Q: The target is a winged helix family transcriptional regulator: MKNTLIINDLNKEVEINGKIVLLTKKEYDLLYYLYQNPNQVLSKAQIIEKIWNDECEDTSNTIYCQIYQLRKKIEPDLKHPRFILTMRGFGYKFLQ

The starting antibody Fv, numbered sequentially along each chain, is: VH: QVQLKQSGPGLVQPSQSLSITCTVSGFSLTSYAVHWVRQSPGKGLEWLGLIDENGYTEYSPAFISRLSISEDNSKSQVFFKMNSLQADDTAIYFCARTIDIPDRDFLEYWGQGTSVTVSS VL: DIVMTQSQKFMSTTVGDRVSITCKASQNIFDYLAWYQQKPGQSPKLLIYSATDRNTGVPDRFTGSGSGTDFTLTISNMQSEDLADYFCQQSFDGSRVTFGGGTKLEIK

The two are predicted to dock like this:
């Protein structure tokens, strides 16, 4: 069985393999931004600007923590992420 | 069988450069990152830098001004060069390959180490 | 940088005993922690990754536990070949890893 991720943006609901997964607002916004830009690298700067706006400072730890928390909730195996891939030195990619 | 074999001089004069070649077998440099770590009695294990499966390099801030890591994928070799060695650079230098887990740079296979002494 | 602290520099024990080696991170690193064994004259050997998972070929008497900032390597039923230095390592902040200062385990 292939792992599936379905987003209903009207309801702000995320479904992993048929089960609803509860995300915080930041987690949802991060996931949805990546999801809308599948199979392409979004830089850390793009993500920080989009999710935290330019008004946030020192957000490097914040993005790492948010990516970890998001992966913990959506990835079938944290050791082998299937949806959110790190592109070292560049940013993150959502693999559709 | 995964192996990392290191070569390079063991005795270096002050202010000279250190070059170590890490020759790998049993895996492709396009599939795994290779890290460099040194070990000394006074400072323990210190991370120096990496080159990843895409050729991206990252260096410890303490060494970035004098450290260069490169590779020749066709020869399965990673090259480590550090300039301006001083006495406190005396250490055992290791190359190591990551485990097969994205974003978790745990070092599964290690070279045998290159013992480097910086003479006064 | 994330500082990894192993407060026990030396530990003595006997064959058959249970020993616990601790490691503390200066900030939350979740489960981004590994344990290494290093015998005299040898390279480090990866024992535990992701805080709790045993690497291939590692005996089940080695158990990793903890998350966040406090981590423990437990060795049950100590064997004479377990004489070594033990290091923790974090890989949370992307490319930059840091190591604990090490714990030297001695067997009588």
């Amino acid at each position: 069985m292939k792992n599936t991720l379905i987003i209903n943006d009207l309801n702000k609901e995320v479904e992993i393999n048929g089960k609803i997964v509860l995300l915080t607002k930041k987690e949802y916004d991060l996931l949805y931004y990546l999801y809308q830009n599948p199979n392409q690298v979004l830089s850390k700067a793009q993500i920080i600007e989009k999710i935290w706006n330019d008004e946030c400072e020192d957000t490097s730890n914040t993005i790492y923590c948010q990516i970890y928390q998001l992966r913990k909730k959506i990835e079938p195996d944290l050791k082998h992420p299937r949806f959110i891939l790190t592109m070292r030195g560049f940013g993150y990619k959502f693999l559709q | 069988q995964v192996q990392l074999k290191q070569s390079g001089p063991g005795l270096v004069q002050p202010s000279q450069s250190l070059s170590i070649t890490c020759t790998v077998s049993g895996f492709s440099l396009t599939s795994y990152a290779v890290h460099w770590v040194r070990q000394s009695p006074g400072k323990g294990l210190e991370w120096l830098g990496l080159i990843d499966e895409n050729g991206y390099t990252e260096y410890s801030p303490a060494f970035i001004s004098r450290l260069s890591i490169s590779e020749d994928n066709s020869k399965s070799q990673v090259f480590f060069k550090m300039n301006s060695l001083q006495a406190d650079d005396t250490a055992i230098y290791f190359c190591a390959r990551t485990i097969d887990i994205p974003d978790r740079d745990f070092l599964e296979y290690w070279g045998q180490g290159t013992s480097v002494t910086v003479s006064s | 940088d994330i500082v990894m602290t192993q407060s026990q520099k030396f530990m003595s024990t006997t064959v058959g005993d249970r020993v616990s080696i601790t490691c503390k991170a200066s900030q939350n690193i979740f489960d981004y922690l590994a344990w290494y064994q290093q015998k005299p004259g040898q390279s480090p050997k990866l024992l535990i990754y992701s805080a709790t998972d045993r690497n291939t070929g590692v005996p089940d008497r080695f158990t990793g536990s903890g998350s966040g900032t406090d981590f423990t390597l437990t060795i049950s039923n100590m064997q004479s070949e377990d004489l070594a230095d033990y290091f923790c390592q974090q890989s949370f902040d992307g490319s930059r890893v840091t190591f604990g200062g090490g714990t030297k385990l001695e067997i009588k």

A: All structures and outcomes here are a model's predictions, plausible but never measured.

Q: The first round is VL A51I + VL F92L + VL D93Q. VL A51 has no stable contact, VL F92 rests on target Y64, and VL D93 grazes it. Is the change favourable for binding?

A: It is predicted to be neutral, so the starting design remains the running best. VL L92 and VL Q93 both lie against target Y64, while VL I51 makes no lasting contact. Leucine seems an adequate substitute for the aromatic ring.

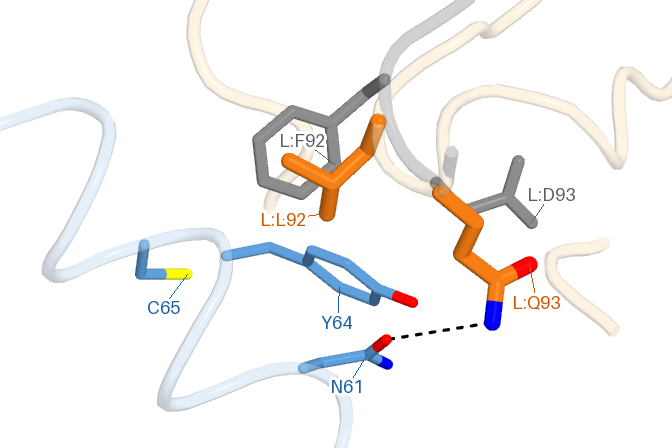
VL F92L + VL D93Q beside target N61, Y64 and C65, with old side chains gray, new ones orange and target residues blue. Throughout, dashed lines are the polar contacts of just the one model drawn; the text counts only contacts that most of the models share.

Q: VH P102 sits against target H80 and P81, VL D31 brushes target Y68, and VL D53 forms a salt bridge with target K79. Does VH P102V + VL D31E + VL D53T hold the target more firmly?

A: No, about as firmly in the model, and the swaps are dropped. VH V102 keeps proline's partners and adds packing and a backbone hydrogen bond with target K79. VL E31 hydrogen-bonds to target Y68. These gains may offset the salt bridge that VL T53 loses.

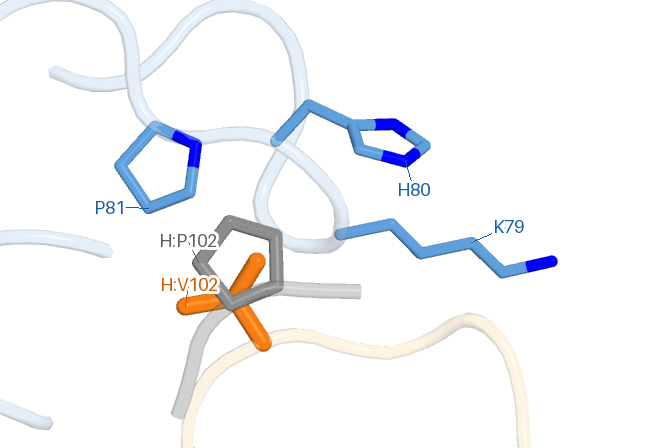
VH P102V beside target K79, H80 and P81.

Q: VH L50 leans on target R88, while VL Y49, in the framework, and VL S50 skim target K79. Does VH L50Y + VL Y49K + VL S50R raise, lower or preserve binding?

A: It lowers predicted binding sharply, so the running best stands. No reliable pose emerges to explain why. Two new positive charges may repel target K79, or tyrosine may crowd target R88.

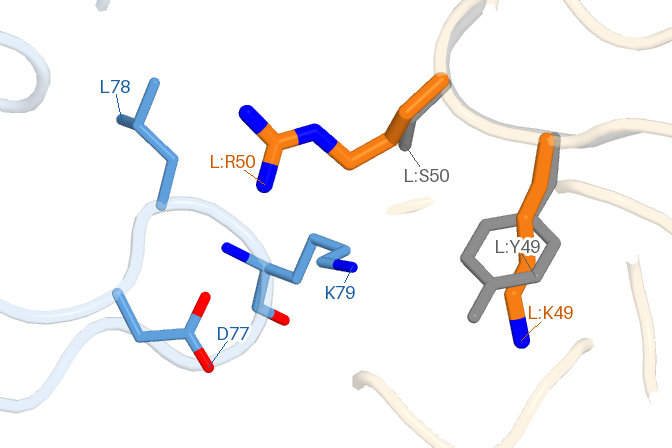
VL S50R + VL Y49K, laid onto the earlier pose, near target D77, L78 and K79.

Q: VH S31 has no regular partner, VL D53 pairs with target K79, and VL D93 grazes target Y64. Does VH S31D + VL D53T + VL D93P undermine the running best?

A: No, it is predicted to keep pace, though it is not adopted. VL P93 meets target Y64 and VH D31 finds no partner. The salt bridge goes, as does the contact of VH P102 with target H80. That bridge has now gone twice without a net cost, suggesting it is dispensable.

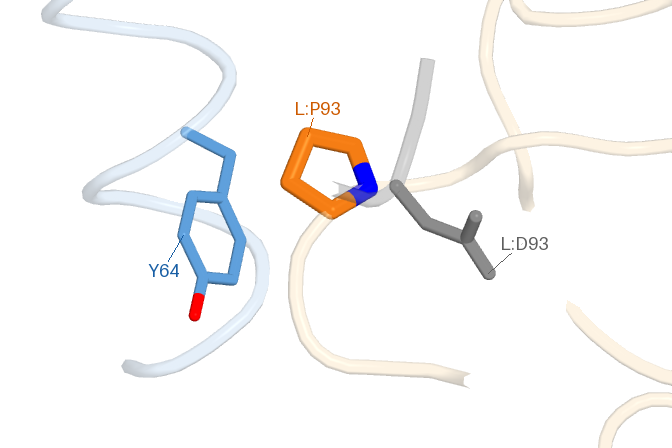
VL D93P beside target Y64.

Q: Is VH P102V + VL D31L + VL Y49W deleterious? The proline lies against target H80 and P81, while the aspartate and tyrosine just reach target Y68 and K79, respectively.

A: Yes, severely so by prediction, and it is discarded. The pose is too uncertain to read contacts from. VH P102V was tolerated in another combination, so suspicion falls on the hydrophobic VL swaps, perhaps the bulky framework tryptophan.

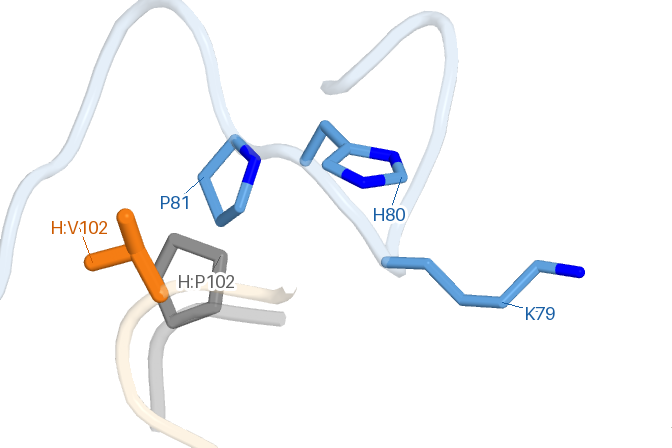
VH P102V, laid onto the earlier pose, near target K79, H80 and P81.

Q: VH I101 touches target K79, VH L107 has no stable contact, and VL D93 and VL G94 graze target Y64 and R88, respectively. Is VH I101F + VH L107F + VL D93I + VL G94I favourable?

A: Yes, the prediction is favourable, and this becomes the running best. VH F101 spans target Y68 and K79, both isoleucines meet target Y64, and VL I94 also lies along target R88. VH F107 has no steady partner. Added hydrophobic packing probably outweighs two losses, the salt bridge from VH D52 to target R88 and the contact of VH P102 with target H80. No single swap can take the credit.

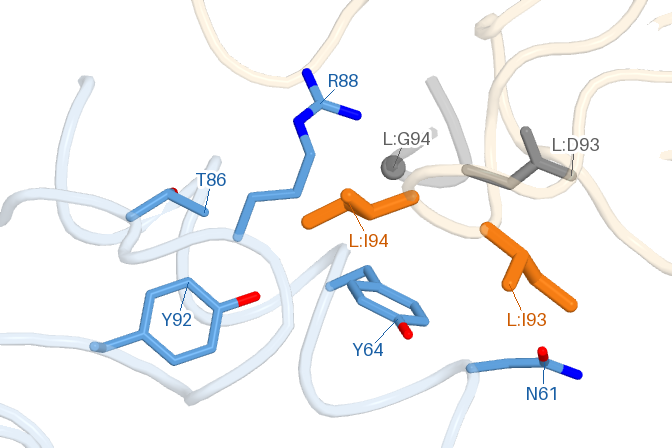
VL G94I + VL D93I among target N61, Y64, T86 and R88.

Q: VH R104 now rests on target Y68. Does VH R104Y leave the target bound more firmly?

A: Yes, more firmly in the model, and it is carried forward. VH Y104 settles against target K79 instead. VH D100 and VH F101 engage target H80, and VL D53 gains a salt bridge to target K79, while VH P102 releases target K79 and P81. The ring plausibly suits the lysine's hydrocarbon stem, and removing a nearby positive charge may help too.

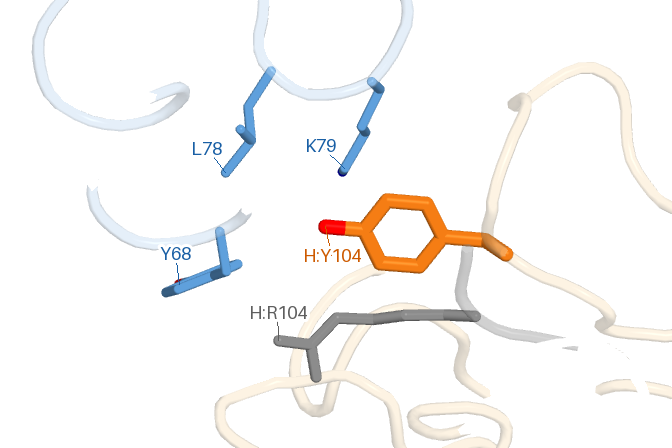
VH R104Y beside target Y68, L78 and K79.

Q: VH D52 brushes target R88, and VL S95 hydrogen-bonds to it. VL F30 covers target C65, Y68 and Q69, and VL D31 skims that tyrosine. What does VH D52P + VL F30Y + VL D31Y + VL S95M do to binding?

A: It lowers computed binding greatly and is not kept. VL Y30 retains only target Y68, while VL Y31 reaches target Y68, L78 and K79. Target R88 gains several partners, including VH P52 and VL M95, but loses the serine's hydrogen bond and its packing with VH Y56 and VL I94. The new contacts apparently cannot replace the arrangement they disturb.

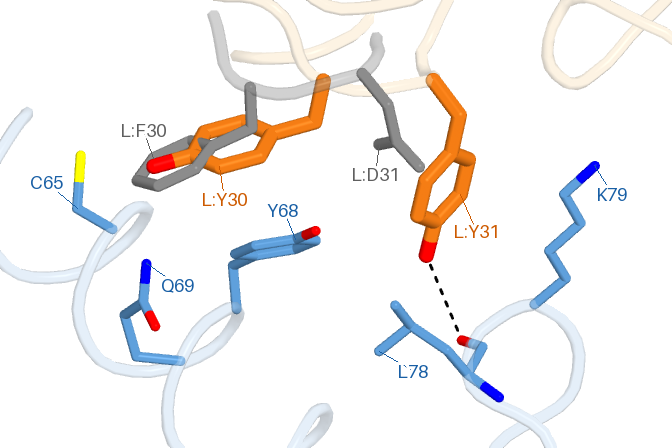
VL F30Y + VL D31Y beside target C65, Y68, Q69, L78 and K79.

Q: Does VL F30M alone, replacing the ring that covers target C65, Y68 and Q69, undermine the running best?

A: Yes, it undermines predicted binding, so the running best is unchanged. VL M30 holds target C65 and Y68 but misses Q69, although VL D31 now presses on target Y68. In this setting, flexible methionine may cover the helix less well than a broad ring.

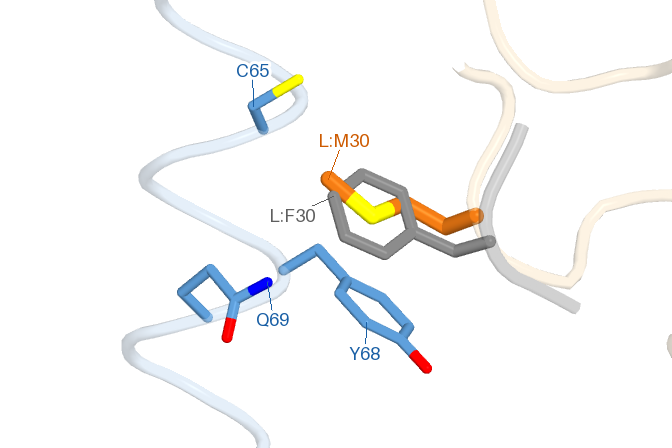
VL F30M beside target C65, Y68 and Q69.

Q: VH D105 forms a salt bridge with target R88, and VL Y49 skims target K79. VL F30 covers target C65, Y68 and Q69, and VL F92 meets target Y64 and C65. Is VH D105Q + VL F30W + VL Y49Q + VL F92V deleterious?

A: Yes, it is predicted to be highly deleterious and is set aside. Without a trustworthy pose, the cause is a guess: the lost charge pair, perhaps, or poorly sized side chains against the helix.

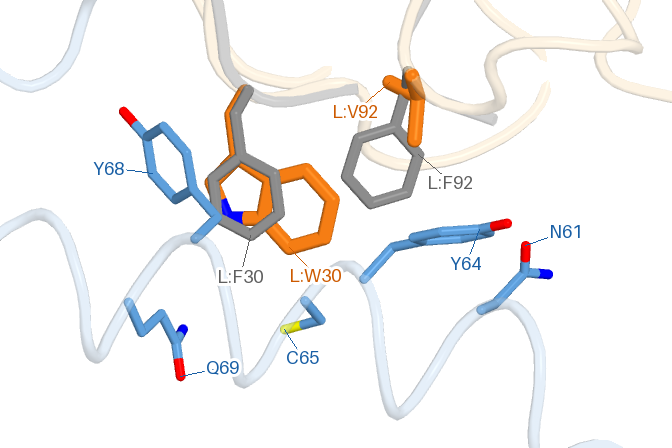
VL F30W + VL F92V, laid onto the earlier pose, near target Y64, C65, Y68 and Q69.

Q: Is VL F30M + VL A51I + VL F92L a favourable change? The two phenylalanines together cover target Y64, C65, Y68 and Q69, and the alanine has no stable contact.

A: Yes, favourable in the model, making it the running best. VL M30 now reaches target C65, Y68 and Q69, and VL L92 keeps target Y64 and C65. VL I93 gains target N61 and VL D31 gains target Y68, while VL I51 has no partner. Methionine alone hurt, and the other two swaps were part of a neutral round, so the benefit seems to depend on context. Perhaps the smaller leucine lets neighbouring loops settle closer.

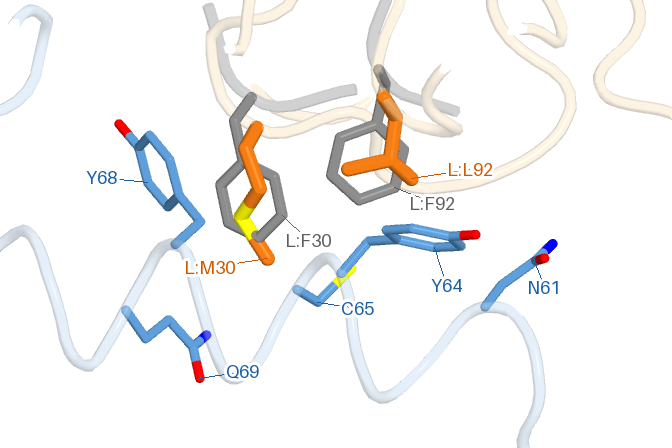
VL F30M + VL F92L along target N61, Y64, C65, Y68 and Q69.

Q: VH T57 makes no lasting contact with the target. Does VH T57I give a firmer hold?

A: No, the expected hold is about as firm, and threonine stays. Isoleucine makes no lasting contact either, which probably explains why losing the hydroxyl matters little.

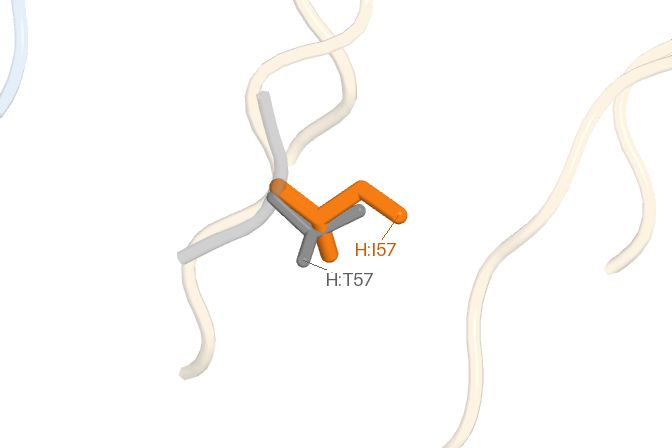
VH T57I, with no target residue close enough to draw.

Q: VL I29 has no steady partner on the target. Does VL I29V raise, lower or preserve binding?

A: It preserves predicted binding and is not adopted. Valine also lacks a partner, and the loop seems to tolerate a similar side chain one carbon smaller.

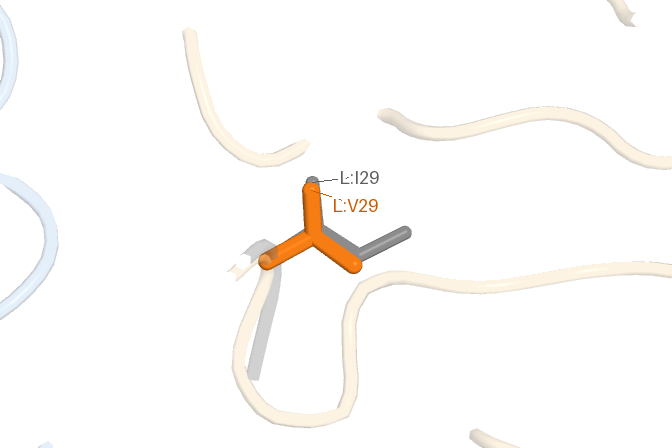
VL I29V, with no target residue near enough to show.

Q: VH Y56 lies over target R88 and G89, VH F101 over target K79 and H80, and VH Y104 against target K79. VL S95 hydrogen-bonds to target R88. Does VH Y56G + VH F101W + VH Y104I + VL S95Y undermine that?

A: Yes, badly, according to the prediction, and it is rejected. No dependable pose is available to assign blame. Removing two tyrosines while enlarging two other side chains may spoil the fit around both target K79 and R88.

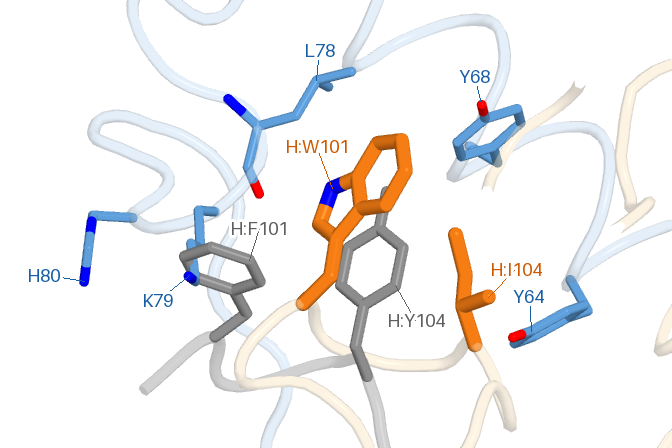
VH F101W + VH Y104I near target Y64, Y68, L78, K79 and H80.

Q: Is VH Y104M, replacing only the tyrosine against target K79, deleterious?

A: Yes, the predicted loss is large, so tyrosine stays. VH M104 turns to target Y68, as arginine did. VH F101 shifts from target H80 to L78, VH D100 trades its backbone hydrogen bond to target H80 for a different one, and VL Q27 loses its hydrogen bond to target N61. Tyrosine probably helps position the whole CDR-H3 loop.

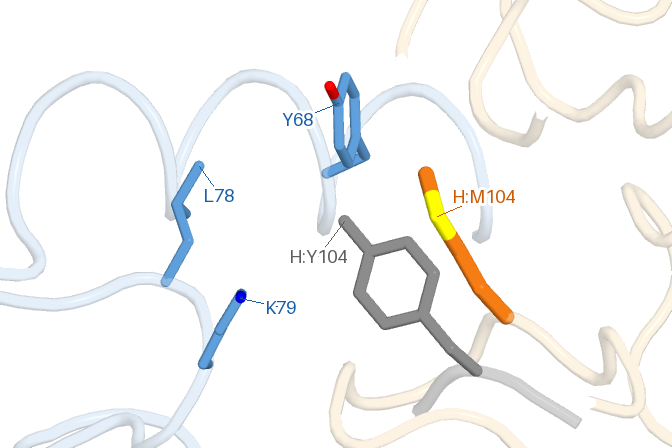
VH Y104M beside target Y68, L78 and K79.

Q: VL Q27 hydrogen-bonds to target N61, VL S50 grazes target K79, and VL D53 pairs with that lysine. VL I94 nestles among target Y64, T86 and R88. Is VL Q27L + VL S50M + VL D53E + VL I94Y favourable?

A: No, it is computed to be unfavourable and is left behind. VL E53 keeps the salt bridge and VL M50 meets target K79, but VH Y104 loses that lysine. VL L27 scarcely reaches target N61. VL Y94 keeps target R88 and hydrogen-bonds to the backbone of target G89, yet gives up target Y64 and T86. VL M30 and VL L92 also lose some contact, so looser packing along the helix may contribute.

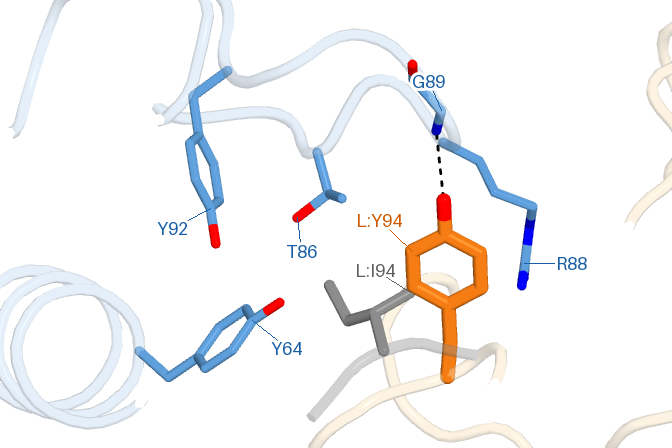
VL I94Y among target Y64, T86, R88 and G89.

Q: Which design is best overall?

A: The one carrying VH I101F + VH R104Y + VH L107F + VL F30M + VL A51I + VL F92L + VL D93I + VL G94I. It is predicted to bind far better than the start, with a confidently modelled interface.

Its sequence is: VH: QVQLKQSGPGLVQPSQSLSITCTVSGFSLTSYAVHWVRQSPGKGLEWLGLIDENGYTEYSPAFISRLSISEDNSKSQVFFKMNSLQADDTAIYFCARTIDFPDYDFFEYWGQGTSVTVSS VL: DIVMTQSQKFMSTTVGDRVSITCKASQNIMDYLAWYQQKPGQSPKLLIYSITDRNTGVPDRFTGSGSGTDFTLTISNMQSEDLADYFCQQSLIISRVTFGGGTKLEIK

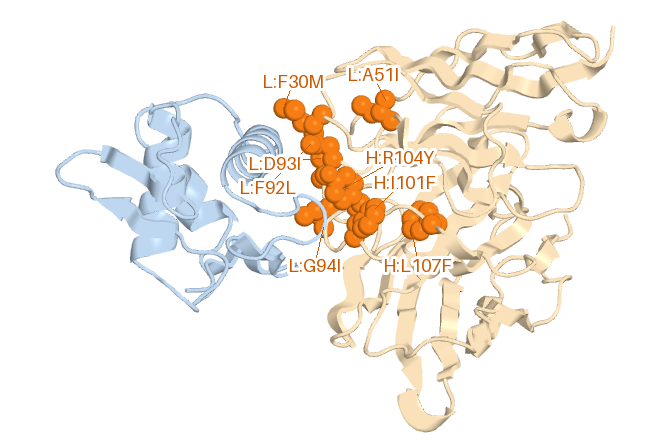
The final complex, with the target pale blue, the binder pale orange and side chains changed from the start as orange spheres.

Q: What does this target want from a binder?

A: The predictions favour a close hydrophobic fit along the target helix bearing N61, Y64, C65, Y68 and Q69. VL M30, VL Y32, VL L92, VL I93 and VL I94 supply it, with a hydrogen bond from VL Q27. At target K79 and H80 they favour aromatic rings, VH F101 and especially VH Y104, whose value single swaps support.

They also favour keeping the acids VH D103 and VH D105 opposite target R71 and R88, with VH L50, VH Y56 and the small, polar VL S95 around the latter, although none of these is tested alone.

They argue against extra positive charge near target K79, replacing VH Y104, and using VL F30M without its companion swaps. Combinations that alter VL Y49 or rebuild the surroundings of target R88 also fare poorly in the model, even when they bring new contacts.